# Mutating a helical minibinder against an ASCH domain protein

The binder covers a mixed surface on an ASCH domain-containing protein from Negativicutes: a largely hydrophobic helical patch, flanked by loops that offer charged side chains and exposed backbone. An 87-residue minibinder meets this surface mainly through its first and third helices.

Target sequence: MKAITILEPWASLIACGAKQIETRNWSTKYRGRIAIHAGKETKRAFYSLPIITALGVSCVSEHWLNIRLGSVIAITNLVDCLQVRGTSSLKICNEQRVAAILENNMRVMGNELEFGDYTHGRYAWILANVRRIEPVPAKGRQRLWEWEAPSGDHC

Starting binder: NKGLSKEEREKQKMSEKYGELVLLLYKVLVALRKFLSKQLENDPEAEREYDELLKMGRELAKNGPTEEDVDEYQDKLNEFFKKYLPR

Structure prediction before any mutation:
């Protein structure tokens, strides 16, 4: 199964469903199942209110909080990979809002903008149908890499 | 420091990372107070447990937690959530 290494808290935000788009400076033609690997390295975490709130909602709705560095923590589907055109200010319901515009004119707004880097020319990896798994320790690699899932189907 | 072996330096680096994770978990617990306010007002045991978990988080974040310390803190948080958050 293909896997991608993502630093915390972004990997856990995907695992709980609060983050559905991963941003990268590279693209892929791969589509299908992808394992979310929480990397051992952390960025000095930016603990903004949207991040804290999203994790808090997971605690309330699922009674679950389980961060494991260096582990595969979720399986999802990579459904699209779209180039970021840039950001713009849009009028939505008589309010001005910031949106990132993708190459298919999809708009990305709200917390997703805070959960990624939507600089022009980067790529938005659209994820769907996330499912948390019992964390499986694994050494991460750069870019897309092959992860051998343990016995017992995770799909 | 310069007197540490490679293994000791890696342990210290991992302890700093686990400290950052504890701080994240602690901040989540703080943010949940508004969802727990009625429960905490009406149940002194819930309030005591909440306050103990806040203290534990602060102490662990300062004192270089191990992976086991983080796992234990998460387990205690999840037990608390199952007990006092509505389903």
């Amino acid at each position: 199964m293909k896997a991608i290494t993502i630093l915390e808290p972004w990997a856990s935000l995907i695992a709980c469903g609060a983050k559905q788009i991963e941003t990268r400076n590279w693209s892929t033609k791969y589509r299908g199942r992808i394992a979310i690997h929480a990397g051992k390295e952390t960025k000095r975490a930016f603990y903004s209110l949207p991040i804290i709130t999203a994790l808090g909602v997971s605690c309330v709705s699922e009674h679950w909080l389980n961060i494991r560095l260096g582990s595969v923590i979720a399986i999802t589907n990579l459904v699209d990979c779209l180039q970021v055109r840039g950001t713009s200010s849009l009028k939505i319901c008589n309010e001005q809002r910031v949106a990132a515009i993708l190459e298919n004119n999809m708009r990305v707004m709200g917390n997703e903008l805070e959960f990624g880097d939507y600089t022009h020319g980067r790529y938005a990896w659209i994820l769907a149908n996330v499912r948390r798994i019992e964390p499986v320790p694994a050494k991460g690699r750069q870019r897309l890499w092959e992860w051998e899932a343990p016995s017992g189907d995770h799909c | 420091n310069k007197g540490l072996s490679k293994e000791e330096r890696e342990k210290q680096k991992m302890s700093e990372k686990y400290g950052e994770l504890v701080l994240l978990l602690y901040k989540v617990l703080v943010a949940l107070r508004k969802f727990l306010s009625k429960q905490l007002e009406n149940d002194p045991e819930a309030e005591r447990e909440y306050d103990e978990l806040l203290k534990m988080g602060r102490e662990l974040a300062k004192n270089g937690p191990t992976e086991e310390d983080v796992d234990e803190y998460q387990d205690k948080l999840n037990e608390f959530f199952k007990k006092y958050l509505p389903r």

All structures and effects on binding are computational predictions, and none is measured. Each design mutates the parent, meaning the best binder so far.

## 1. K27R and L85Q

The binder's Lys27, in helix 1, lies against target Tyr47 and Ile52, while Leu85, in the terminal loop, rests on target Val60. Against the parent, K27R with L85Q likely loses on binding by a wide margin.

No reliable binding mode emerges. Placing a guanidinium and an amide at two hydrophobic contacts may be costly, although the effects cannot be separated.

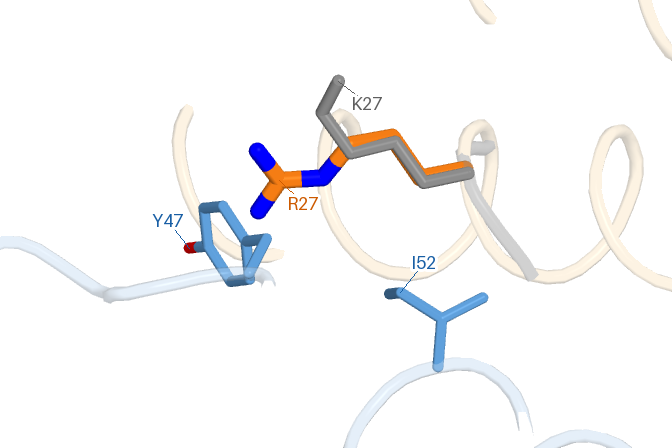
K27R is overlaid on the parent's pose near target Tyr47 and Ile52, with the old side chain gray, the new one orange and target residues blue. The close-ups each come from a single predicted structure, whose polar contacts are dashed; the text goes by what most predictions agree on, which may be fewer bonds.

## 2. K82R

Lys82, in binder helix 3, only grazes target His63. The prediction for K82R is that binding deteriorates sharply.

The complex becomes too uncertain to interpret. The mutation keeps the positive charge, and so marginal a contact does not explain the loss.

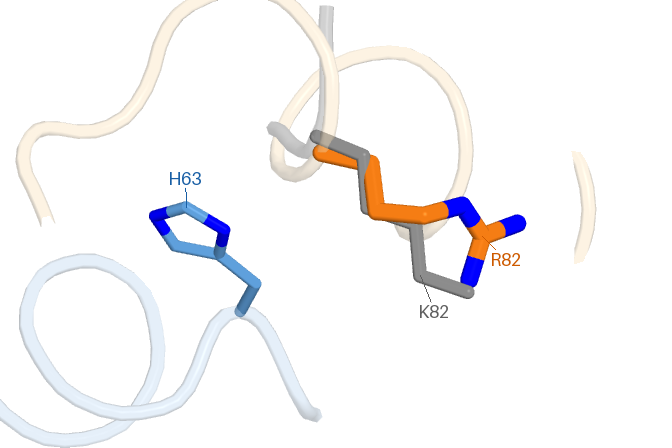
K82R is overlaid on the parent's pose beside target His63.

## 3. L24Y, L25F and N78T

In binder helix 1, Leu24 contacts target Tyr47 and Leu55, and Leu25 contacts target Leu65. Asn78, in helix 3, lies against target Trp64 and hydrogen-bonds to the Leu65 backbone. Evaluated together, L24Y, L25F and N78T receive a strongly unfavorable prediction.

The binder has no dependable placement. Adjacent aromatic rings may crowd the interface, and the shorter threonine may fail to reach the target backbone.

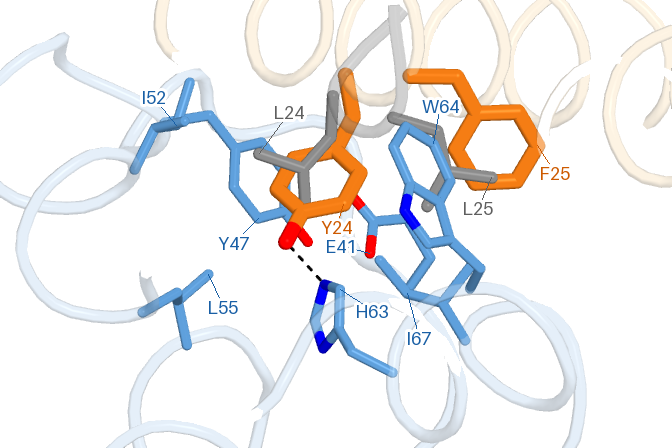
L24Y and L25F are shown with target residues including Tyr47, Ile52, Leu55 and Ile67.

## 4. L32A, L77I and F81T

The binder's Leu32, in helix 1, covers target Gly56. In helix 3, Leu77 brushes target Leu65 and Phe81 rests on target Cys59. Relative to the parent, L32A, L77I and F81T are predicted to reduce binding greatly.

The docking is unresolved. Alanine and threonine plausibly remove too much hydrophobic bulk from over the target's helical patch.

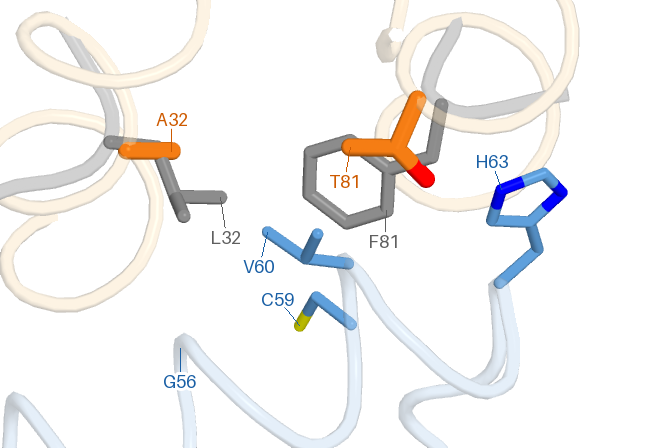
F81T and L32A are overlaid on the parent's pose near target Gly56, Cys59, Val60 and His63.

## 5. K17L, D71E and K82Y

Lys17, in binder helix 1, hydrogen-bonds to the backbone of target Lys40. In helix 3, Asp71 forms a salt bridge with target Arg68, and Lys82 skims target His63. Comparing K17L, D71E and K82Y with the parent gives a large computed advantage to the parent.

No trustworthy complex results. Leucine cannot supply the side-chain hydrogen bond, but the longer acid at 71 or the ring at 82 could also be responsible.

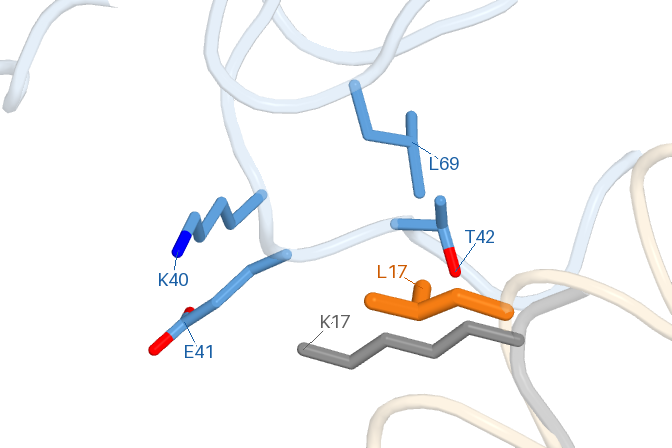
K17L is overlaid on the parent's pose near target Lys40, Glu41, Thr42 and Leu69.

## 6. K13F and K17Q

Both positions lie in binder helix 1, where Lys13 has no persistent target contact and Lys17 bonds to the backbone of target Lys40. Against the parent, K13F with K17Q likely wins on binding, and this design becomes the parent.

Phe13 and Gln17 both lie against target Glu41, and Gln17 hydrogen-bonds to the backbone of target Thr42. The binder's Met14 also gains contact with target Lys40. The pair probably fits this loop more closely, with a ring covering side-chain carbons and a neutral amide meeting the backbone.

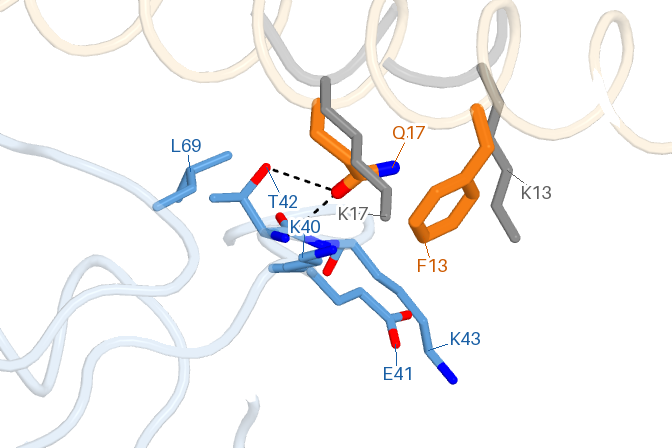
K17Q and K13F are shown with target Lys40, Glu41, Thr42, Lys43 and Leu69.

## 7. E20K, E67R and Q74K

Glu20, in binder helix 1, contacts target Thr42 and bonds through its own backbone to target Tyr47. In helix 3, Glu67 makes no lasting contact, while Gln74 lies along target Asn66 and Ile67, bonding to the latter's backbone. With E20K, E67R and Q74K, predicted binding deteriorates.

Lys20 keeps its contacts but approaches target Arg44, and Arg67 sits near target Arg68, so charge repulsion is a likely cause. Lys74 trades the Ile67 backbone bond for a hydrogen bond to Asn66, and the binder's Val28 loses contact with target Ile52.

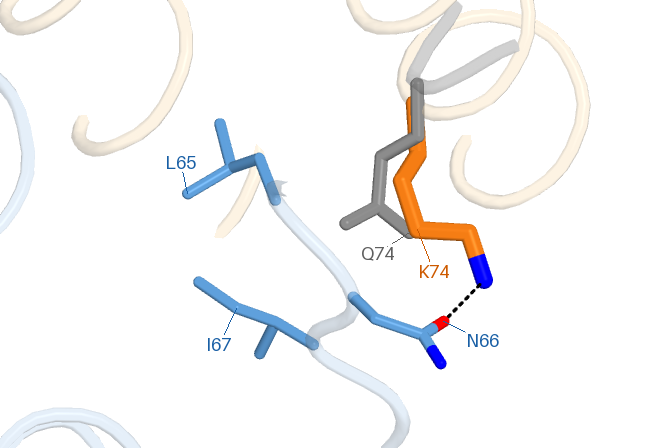
Q74K is shown with target Leu65, Asn66 and Ile67.

## 8. L24N, V28L and P86I

In binder helix 1, Leu24 meets target Tyr47 and Leu55, and Val28 meets target Ile52 and Leu55. The backbone of Pro86, in the terminal loop, hydrogen-bonds to target His63. The computational verdict on L24N, V28L and P86I is strongly unfavorable.

The binder's position cannot be established. A polar asparagine in the hydrophobic center is a plausible cause, though the other mutations may contribute.

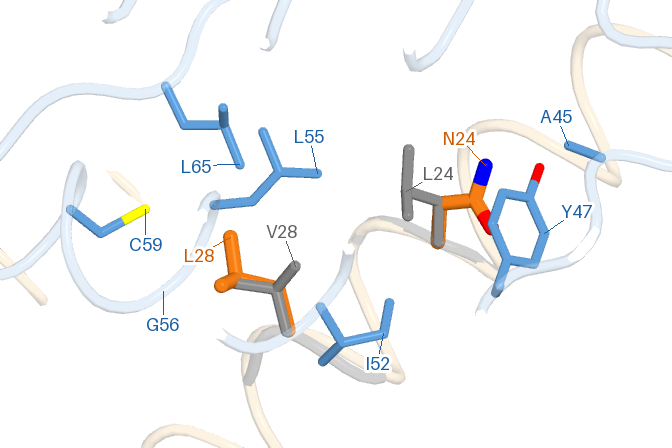
V28L and L24N are overlaid on the parent's pose near target residues including Tyr47, Ile52 and Leu55.

## 9. V28I, L32M and E47A

The binder's Val28 sits against target Ile52 and Leu55, and Leu32 covers target Gly56. Binder Glu47, in helix 2, has no regular target contact. Relative to the parent, V28I, L32M and E47A are expected to improve binding, and all three are carried forward.

Ile28 and Met32 keep the same partners, and Ala47 remains off the interface. A slightly larger branched residue and a flexible methionine may fill the patch better, but the contacts do not reveal which mutation matters.

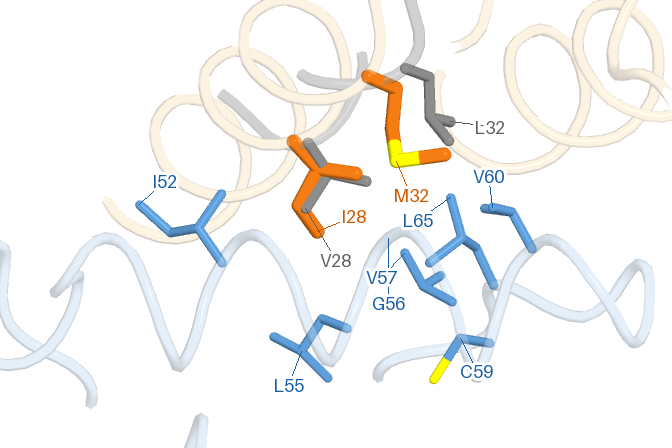
V28I and L32M are shown with target residues including Ile52, Leu55, Gly56 and Leu65.

## 10. M32Q and L77P

The binder's Met32 covers target Gly56, and Leu77 now rests on target Leu65. Between the parent and the M32Q, L77P variant, the predicted advantage lies heavily with the parent.

No credible arrangement is found. Proline probably disrupts helix 3, while glutamine brings a polar group to a nonpolar contact.

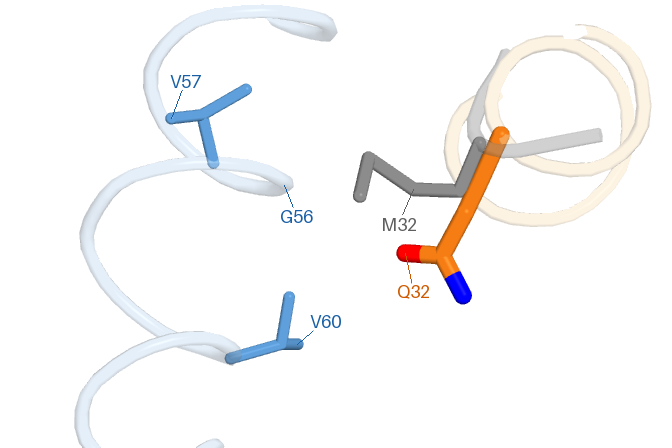
M32Q is overlaid on the parent's pose near target Gly56, Val57 and Val60.

## 11. E10R, L23A and L25M

In binder helix 1, Glu10 has no consistent target contact, Leu23 lies against target Arg44 and Tyr47, and Leu25 grazes target Leu65 and Ile67. Against the parent, E10R with L23A and L25M likely loses substantially on binding.

The binder shifts, and none of the new residues holds a stable contact. Shortening Leu23 may remove support at the edge of the patch, though its role is not isolated.

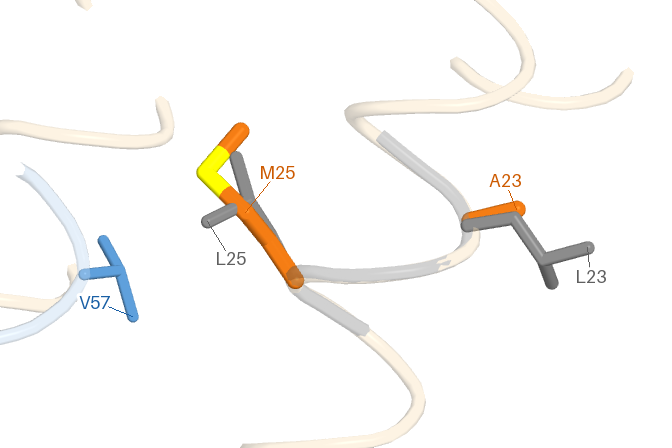
L25M and L23A are shown near target Val57, with the parent overlaid on the new pose.

## 12. Q17N

The binder's Gln17 contacts target Glu41 and hydrogen-bonds to the Thr42 backbone. The prediction for Q17N is that binding deteriorates.

Asn17 retains both interactions, so the contacts alone offer no explanation. An amide one methylene shorter may make the same bond with poorer geometry.

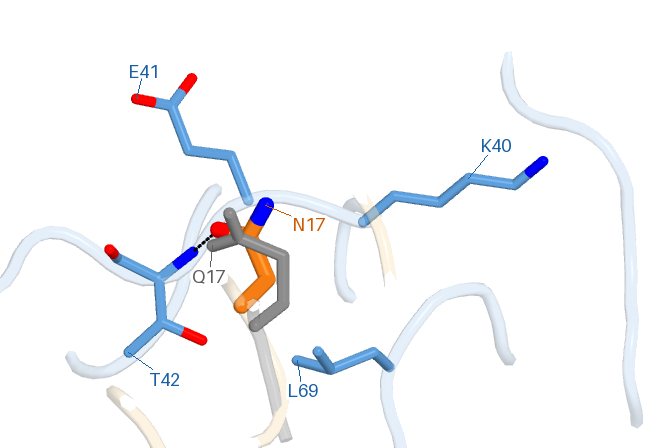
Q17N is shown with target Lys40, Glu41, Thr42 and Leu69.

## 13. K82E

In the current parent, Lys82 has no sustained contact with the target. K82E is evaluated as strongly unfavorable for predicted binding.

Glu82 also makes no lasting contact, but the binder moves and its Asn78 loses contact with target Trp64. The cause is unclear: charge reversal cannot be the whole account of this position, since K82R also fares badly.

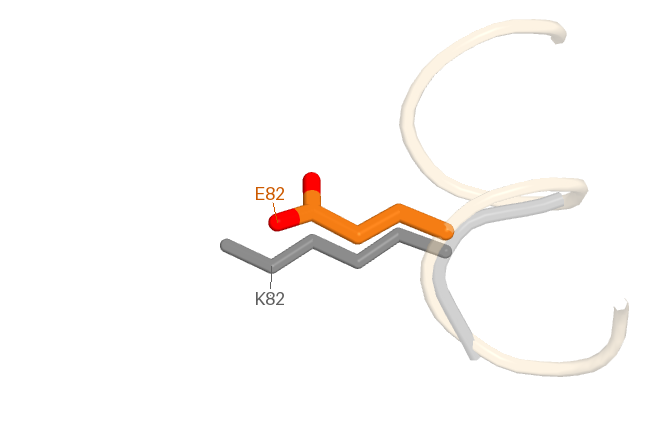
K82E is shown with the parent overlaid on the new pose and no target residue close enough to draw.

## 14. L21Y, K27S and F35Y

Along binder helix 1, Leu21 contacts target Ile67 and Leu69, Lys27 contacts target Ile52, and Phe35 contacts target Val57. Together, L21Y, K27S and F35Y reduce computed binding markedly.

Tyr21 keeps Ile67 but exchanges Leu69 for target Glu8, and Tyr35 leaves Val57, only brushing target Thr53. Ser27 still meets Ile52, and the binder's Gln74 gains a bond to the target Leu65 backbone. The lost hydrophobic packing probably outweighs that gain.

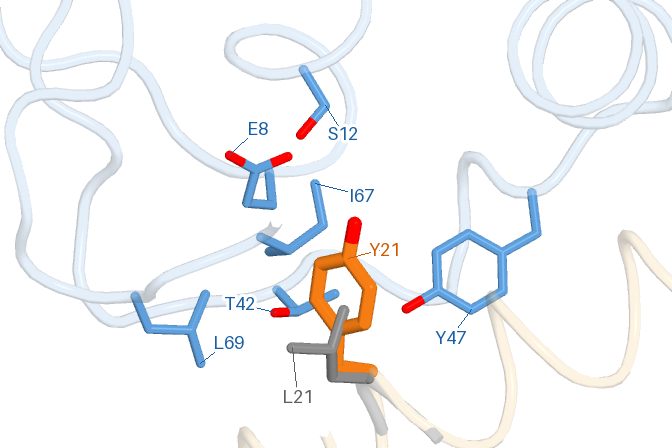
L21Y is shown with target residues including Glu8, Ile67 and Leu69.

## 15. Q17L and E20G

The binder's Gln17 contacts target Glu41 and bonds to the Thr42 backbone, while Glu20 contacts Thr42 and makes a backbone bond to target Tyr47. Setting Q17L with E20G against the parent gives the parent a large predicted advantage.

The bound geometry is indeterminate. Leucine removes the hydrogen-bonding amide, and glycine removes a side chain and may loosen helix 1.

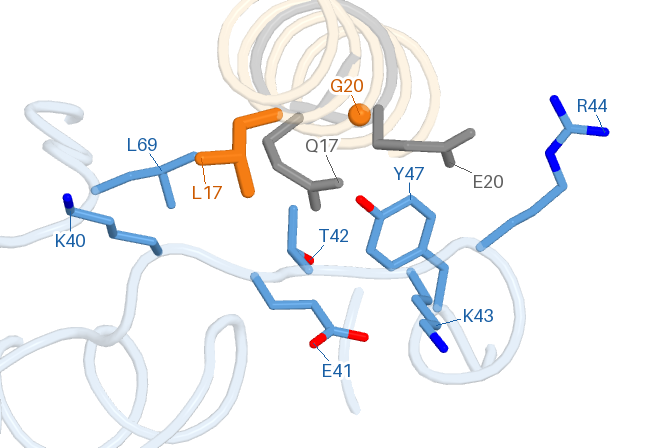
Q17L and E20G are overlaid on the parent's pose near target residues including Glu41, Thr42, Arg44 and Tyr47.

## 16. K27L

The binder's Lys27 lies against target Ile52. Against the parent, K27L likely wins on binding by a wide margin, and the mutation is kept.

Leu27 contacts both Tyr47 and Ile52 of the target. Elsewhere, binder Glu20, Leu21 and Leu85 gain contacts with target Lys43, Thr42 and Cys59, respectively. Leucine probably offers the nonpolar surface that lysine supplies only with a charge attached, letting the whole binder seat more closely.

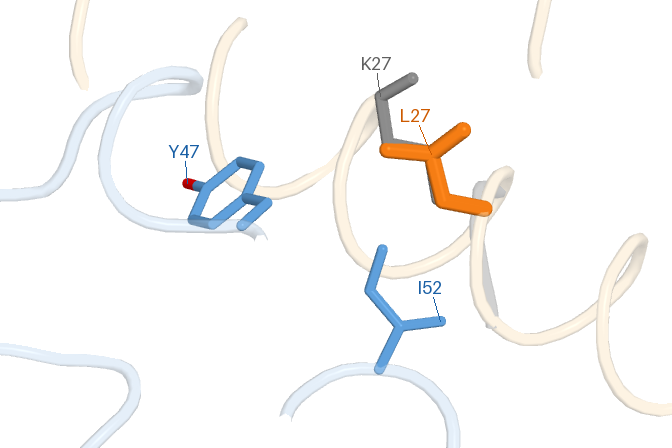
K27L is shown with target Tyr47 and Ile52.

## What the target wants from a binder

Design 16 is the best overall, carrying K13F, K17Q, K27L, V28I, L32M and E47A. Its interface is modelled with confidence, and its predicted binding is far better than that of the starting binder.

Final binder: NKGLSKEEREKQFMSEQYGELVLLLYLILVAMRKFLSKQLENDPEAAREYDELLKMGRELAKNGPTEEDVDEYQDKLNEFFKKYLPR

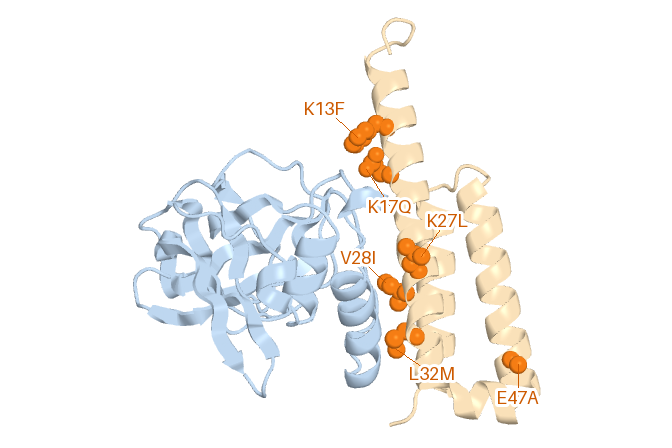
The final complex shows the target in pale blue, the binder in pale orange and side chains that differ from the start as orange spheres.

The predictions favor an aliphatic center, with binder Leu24, Leu27 and Ile28 covering target Tyr47, Ile52 and Leu55. Leucine at 27 is the only gain traced to a single mutation. Binder Leu21 extends this surface to target Ile67 and Leu69, while Met32, Phe35, Phe81 and Leu85 cover target Gly56, Val57, Cys59 and Val60.

At the loops, the predictions favor amides that reach the target backbone: binder Gln17 to Thr42, Gln74 to Ile67 and Asn78 to Leu65. Binder Phe13 covers target Lys40 and Glu41. Acidic binder residues Glu10, Glu20 and Asp71 pair with target Lys40, Arg44 and Arg68, and binder Arg87 pairs with target Glu62.

The predictions argue against shortening Gln17 or replacing Lys82, which lies against target Trp64 in the final complex. Less certainly, because these mutations come in groups, they disfavor positive charge near the target's arginines, small or polar residues at hydrophobic contacts, added aromatic bulk in the center, and proline or glycine within the contacting helices.